# Mutating a minibinder against PemK

A phenylalanine sits beside a proline in a loop of the bacterial endoribonuclease PemK, at a site that also takes in nearby strands and a helix. The binder facing it is a helical protein of 78 residues.

Target sequence: MTYIPERGDFLRLSFDPQIGHEQMGNRPALVVSHIDFNRKIGFAFVCPVSNTQRQNPFYVKIPDGEAVTGVIMVDQLRSLDFRARKASFIGKCPEQLLQDVLRRIKPILF

Starting binder: SLSAYLRRRLKLFQALGQAYDEVADKYGPEALDIGSPEIDDALVKAAKKLFKKLTGEDISDDEAKEALEPVKEIRAEN

Nothing here is measured: the structures are computed, and every effect on binding reflects how a structure prediction model judges the interface.

The binder meets the target mainly through helices 1 and 4. Each step mutates the best design so far, called the template, and is compared with it.

## L10F

The binder's Leu10, in helix 1, rests against the target's Leu77. Would L10F hurt binding?

No, it is predicted to have no real effect, and the template stays. Phe10 reaches the target's Phe45 and Ile108 as well as Leu77. This greasy patch seems to accept a larger hydrophobic group without rewarding it.

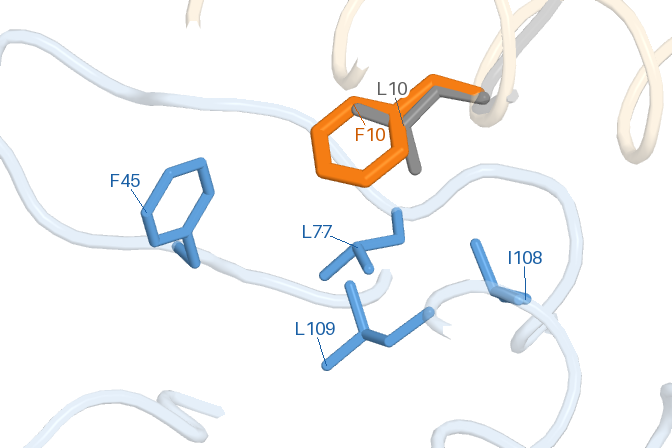
L10F near the target's Phe45, Leu77, Ile108 and Leu109, with the old side chain gray, the new one orange and target residues blue. Throughout, dashed lines are the polar contacts of just the one model drawn; the text follows the consensus of the predictions, so the two can differ.

## F13R

Phe13, in the binder's helix 1, packs against the target's Phe58, Val74, Asp75 and Ile108. Is F13R deleterious to binding?

Yes, it is predicted to be severely so, and is dropped. The binder no longer has a reliable placement. Although the target's Asp75 might pair with an arginine, the surroundings are mostly nonpolar, and burying a charge there is probably costly.

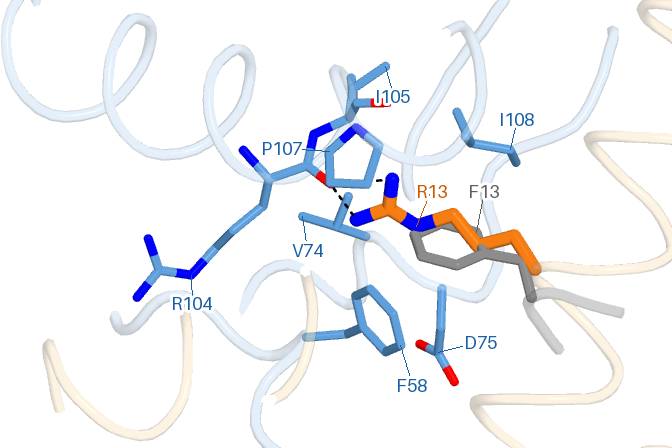
F13R among the target's Phe58, Val74, Asp75, Arg104, Ile105, Pro107 and Ile108.

## Y5L and Q18L

In the binder's helix 1, Tyr5 grazes the target's Leu109 and Gln18 grazes its Asp75. Does a variant with Y5L and Q18L outperform the template?

No, the two are expected to perform alike, so the template stands. Leu5 makes no lasting contact, while Leu18 meets the target's His21. Both positions seem peripheral.

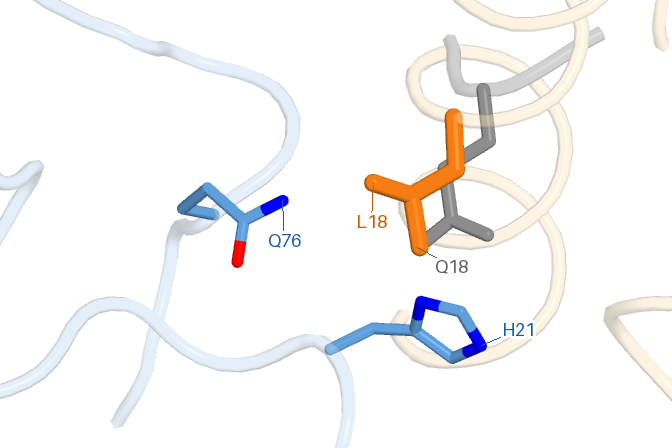
Q18L beside the target's His21 and Gln76.

## I74D

The binder's Ile74, in helix 4, leans on the target's Arg104. Is the I74D variant predicted to be the better binder?

No, it is predicted to be worse and is set aside. Its position on the target becomes uncertain. An acid near an arginine looks attractive, but arginine also has a hydrocarbon stem, and nonpolar packing may matter more here than charge pairing.

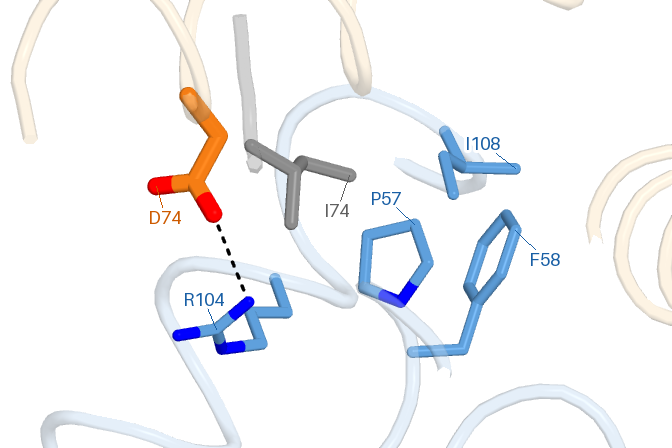
I74D near the target's Pro57, Phe58, Arg104 and Ile108.

## G17F and Y20L

In the binder's helix 1, Gly17 makes a backbone hydrogen bond to the target's Asn56, and Tyr20 lies against its Pro57. After G17F and Y20L, does the binder attach better?

No, it is predicted to attach less well, and neither mutation is kept. No dependable pose emerges. A ring in place of glycine may block the helix's close approach to the target loop, though Y20L could share the blame.

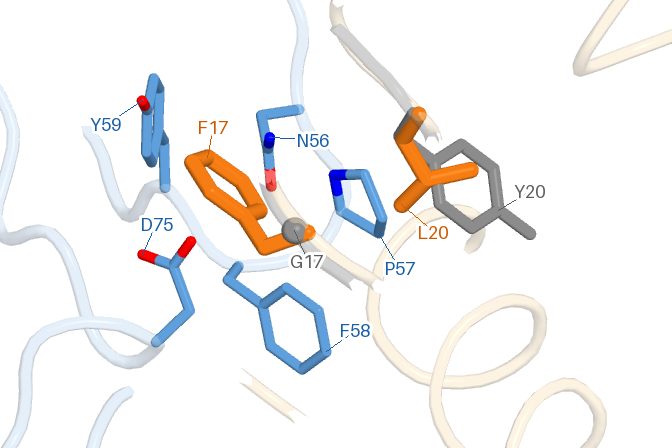
G17F and Y20L, laid onto the earlier design's pose, near the target's Asn56, Pro57, Phe58, Tyr59 and Asp75.

## Y20A and D21M

The binder's Tyr20 touches the target's Pro57. Its neighbor Asp21 hydrogen bonds to the target's Asn56 and holds Arg54 through packing, a salt bridge and a backbone hydrogen bond. Would Y20A with D21M hurt binding?

No, there is likely no real effect in the prediction, and the template is unchanged. Ala20 still touches Pro57, while Met21 keeps the backbone bond and packs against Arg54 and Asn56. Elsewhere, the binder's Arg75 leaves the target's Pro57, and its Asn78 loses a hydrogen bond to the target's Arg104. New packing may offset the missing salt bridge.

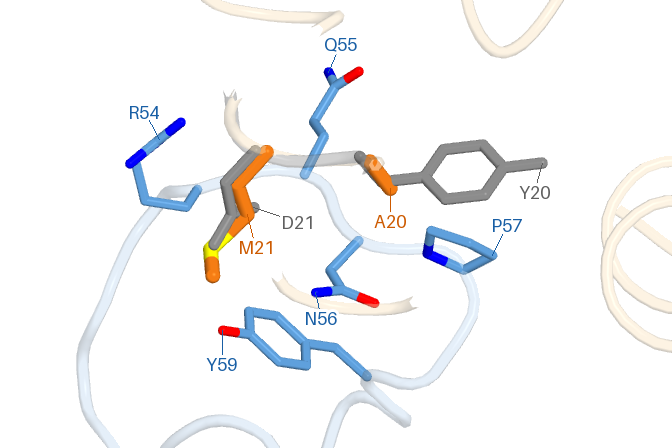
D21M and Y20A by the target's Arg54, Gln55, Asn56, Pro57 and Tyr59.

## R9K and G17Y

Arg9, in the binder's helix 1, packs against the target's Ile108 and hydrogen bonds to its backbone. The binder's Gly17 bonds to the target's Asn56. Are R9K and G17Y together deleterious?

Yes, they are computed to weaken binding, and are discarded. The model cannot place this variant with confidence. Crowding at position 17 is again plausible, but lysine may also be a poor substitute for arginine's longer, forked side chain.

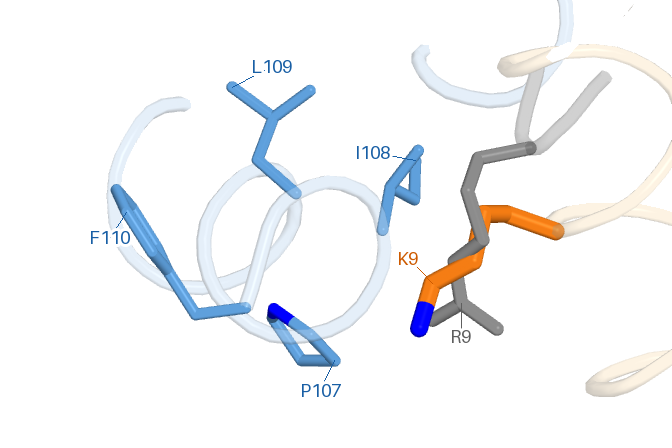
R9K beside the target's Pro107, Ile108, Leu109 and Phe110.

## Y20W

The binder's Tyr20 rests on the target's Pro57. Does the Y20W variant outperform the template?

No, their predicted binding is alike, and tyrosine stays. Trp20 covers the target's Asn56 as well as Pro57, and the binder's Ile74 gains a contact with that proline as its Arg75 loses one. The larger ring seems to rearrange the packing for no net gain.

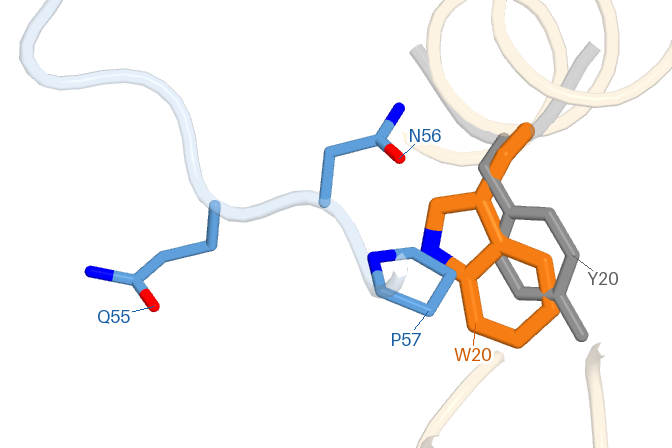
Y20W against the target's Gln55, Asn56 and Pro57.

## Y20V

Y20V puts a small, branched side chain where the binder's tyrosine meets the target's Pro57. Is this variant predicted to be the better binder?

No, it is predicted to be worse, has no settled pose and is not kept. Size alone is an unlikely cause, since alanine is tolerated alongside D21M. Valine's branching next to the backbone may suit this stretch of helix poorly.

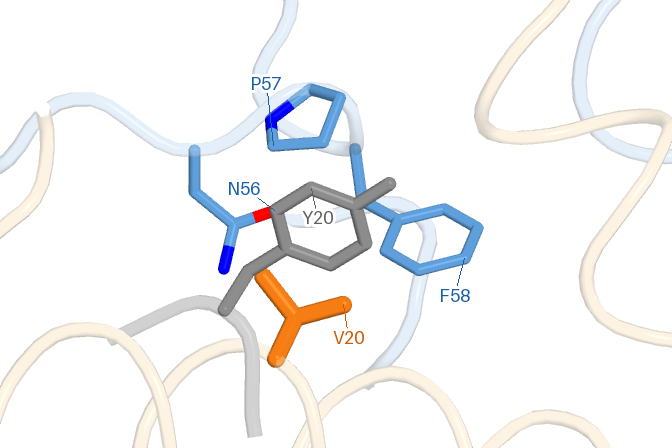
Y20V near the target's Asn56, Pro57 and Phe58.

## F13L, Q14D, G17T and D21N

Along the binder's helix 1, Phe13 fills the patch around the target's Phe58, Gln14 hydrogen bonds to the target's Gln76, Gly17 bonds to Asn56, and Asp21 engages Arg54 and Asn56. After F13L, Q14D, G17T and D21N, does the binder attach better?

No, weaker attachment is predicted, and the template remains. The docking becomes unreliable. No single mutation can be blamed, although this is another losing variant with a side chain added at position 17.

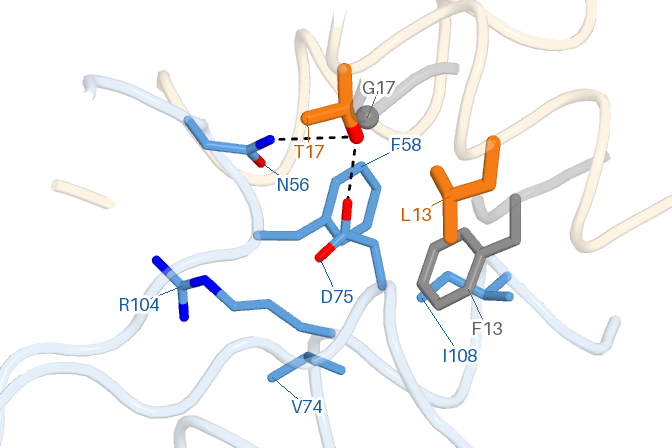
F13L and G17T near the target's Asn56, Phe58, Val74, Asp75, Arg104 and Ile108.

## F13L and L16I

The binder's Phe13 contacts the target's Phe58, Val74, Asp75 and Ile108, and Leu16, one turn along, also touches Phe58. Would F13L with L16I hurt binding?

No, the pair should actually help, according to the prediction, and this variant becomes the template. Leu13 trades the target's Val74 for Leu77 and keeps the other contacts, while Ile16 stays on Phe58. The binder's Arg9 and Leu10 now reach the target's Leu109. The helix may seat more snugly, though the two mutations' contributions cannot be separated.

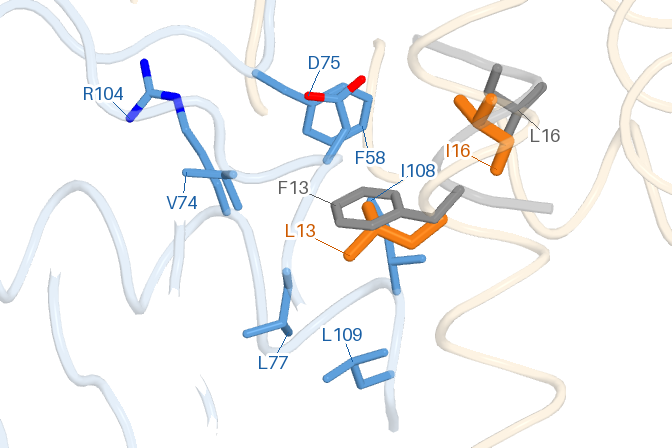
F13L and L16I among the target's Phe58, Val74, Asp75, Leu77, Arg104, Ile108 and Leu109.

## R75M

Arg75, in the binder's helix 4, lies against the target's Pro57. Is R75M deleterious to binding?

No, it is predicted to be advantageous and joins the template. Met75 keeps the proline contact, and the binder's Ile74 now also touches the target's Arg103. Methionine offers a long, flexible side chain without a charge, which probably suits a nonpolar ring at an arginine-rich site.

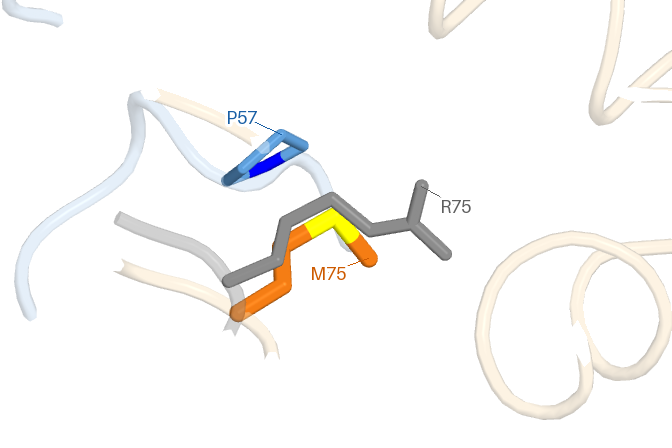
R75M beside the target's Pro57.

## L10Y

The binder's Leu10 now packs against the target's Leu77 and Leu109. Does the L10Y variant outperform the template?

No, it is predicted to underperform badly, with no trustworthy pose, so leucine stays. Since phenylalanine is tolerated in the starting design, tyrosine's hydroxyl may be the trouble, stranded among greasy residues. The changes since then could also have left less room for a ring.

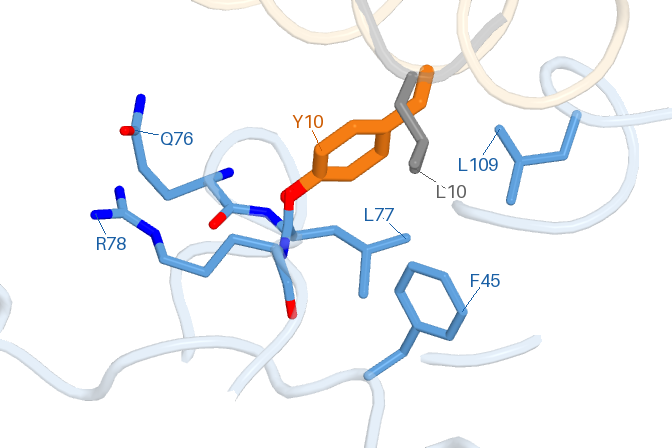
L10Y, laid onto the earlier design's pose, near the target's Phe45, Gln76, Leu77, Arg78 and Leu109.

## R7K, I34S, S36D and I74F

The binder's Arg7, in helix 1, and its loop residues Ile34 and Ser36 have no stable contact with the target. Its Ile74 touches the target's Arg103 and Arg104. Is a variant with R7K, I34S, S36D and I74F predicted to be the better binder?

Yes, it is predicted to be better, and all four mutations are carried forward. Lys7, Ser34 and Asp36 still make no steady contact, while Phe74 spans the target's Pro57, Phe58 and Arg104. A ring linking the target's loop and helix is a plausible explanation, but this step does not isolate it.

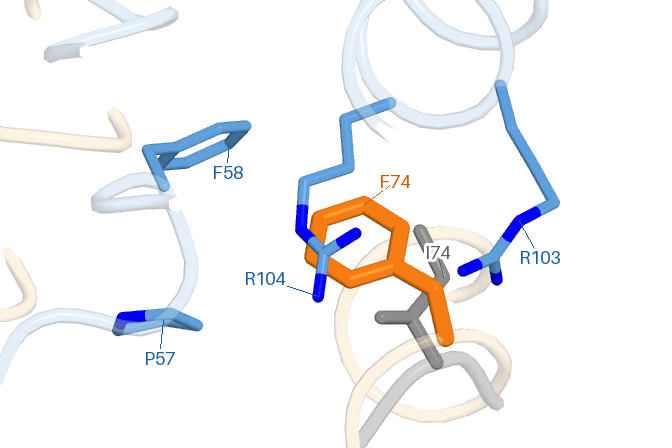
I74F among the target's Pro57, Phe58, Arg103 and Arg104.

## P29S

Pro29, in the binder's helix 2, only brushes the target's Gln55. After P29S, does the binder attach better?

No, it is expected to attach about as before, and proline is retained. Ser29 does pack against Gln55, but a small contact at the rim apparently adds little.

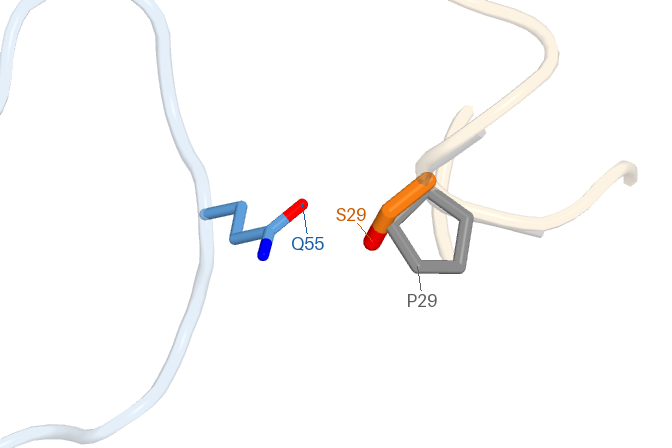
P29S next to the target's Gln55.

## A47L

Ala47, in the binder's helix 3, has no steady contact with the target. Would A47L hurt binding?

No, it is actually predicted to help, and enters the template. Leu47 makes no steady contact either, though the binder's Ile16 now reaches the target's Ile108. The contacts do not clearly explain the gain; leucine may improve the binder's internal packing.

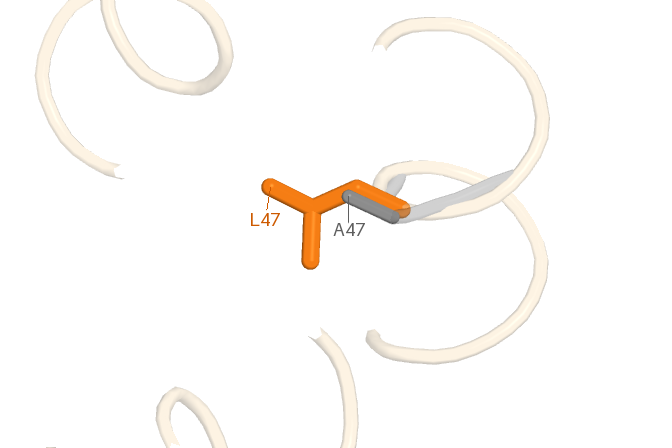
A47L, with no target residue close enough to be drawn.

## F74L

The binder's Phe74 lies across the target's Pro57, Phe58 and Arg104. Is F74L deleterious to binding?

Yes, it is predicted to be deleterious, so phenylalanine stays. Leu74 touches the target's Arg103 and Arg104 but loses Pro57 and Phe58. This lone change supports the idea that the ring's reach to the loop matters.

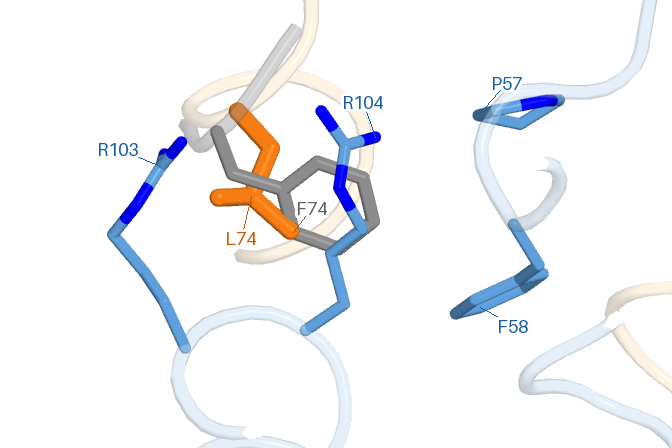
F74L near the target's Pro57, Phe58, Arg103 and Arg104.

## The resulting design

The best design carries R7K, F13L, L16I, I34S, S36D, A47L, I74F and R75M. It is predicted to bind far better than the starting binder, and its interface is modelled with confidence.

Final binder: SLSAYLKRRLKLLQAIGQAYDEVADKYGPEALDSGDPEIDDALVKALKKLFKKLTGEDISDDEAKEALEPVKEFMAEN

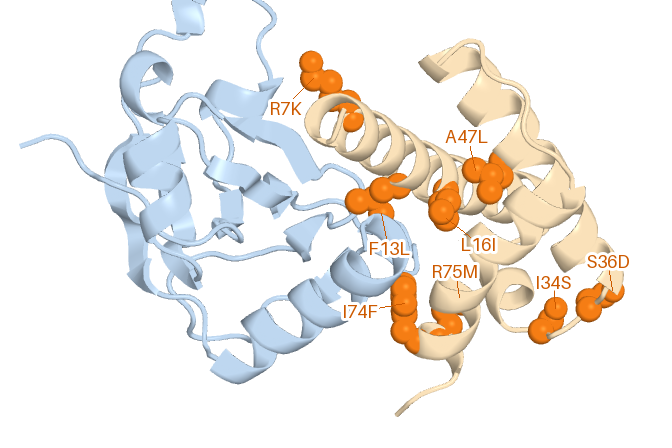
The whole final complex, with the target pale blue, the binder pale orange and side chains that differ from the start as orange spheres.

## What PemK wants from a binder

The predictions favor nonpolar cover for the target's Pro57 and Phe58 and the adjoining Leu77, Ile108 and Leu109. Binder helix 1 supplies it through leucines at 10 and 13 and isoleucine at 16, with tyrosine or tryptophan at 20. From helix 4, Val71 packs against the same loop, phenylalanine is preferred at 74, and methionine beats arginine at 75.

Polar contacts frame this core. The binder's Arg9 bonds to the backbone of the target's Ile108, its Asp21 and Asp25 pair with the target's Arg54, and its Glu77 pairs with the target's Arg103. The Asp21 salt bridge appears replaceable by packing. Glycine looks safest at binder position 17, since every variant replacing it fares worse, though always with other mutations present.

The predictions argue against arginine at binder position 13, aspartate at 74, tyrosine at 10 and valine at 20. They give little reward for extra contacts at the rim, while a change away from the interface, such as leucine at 47, can still help.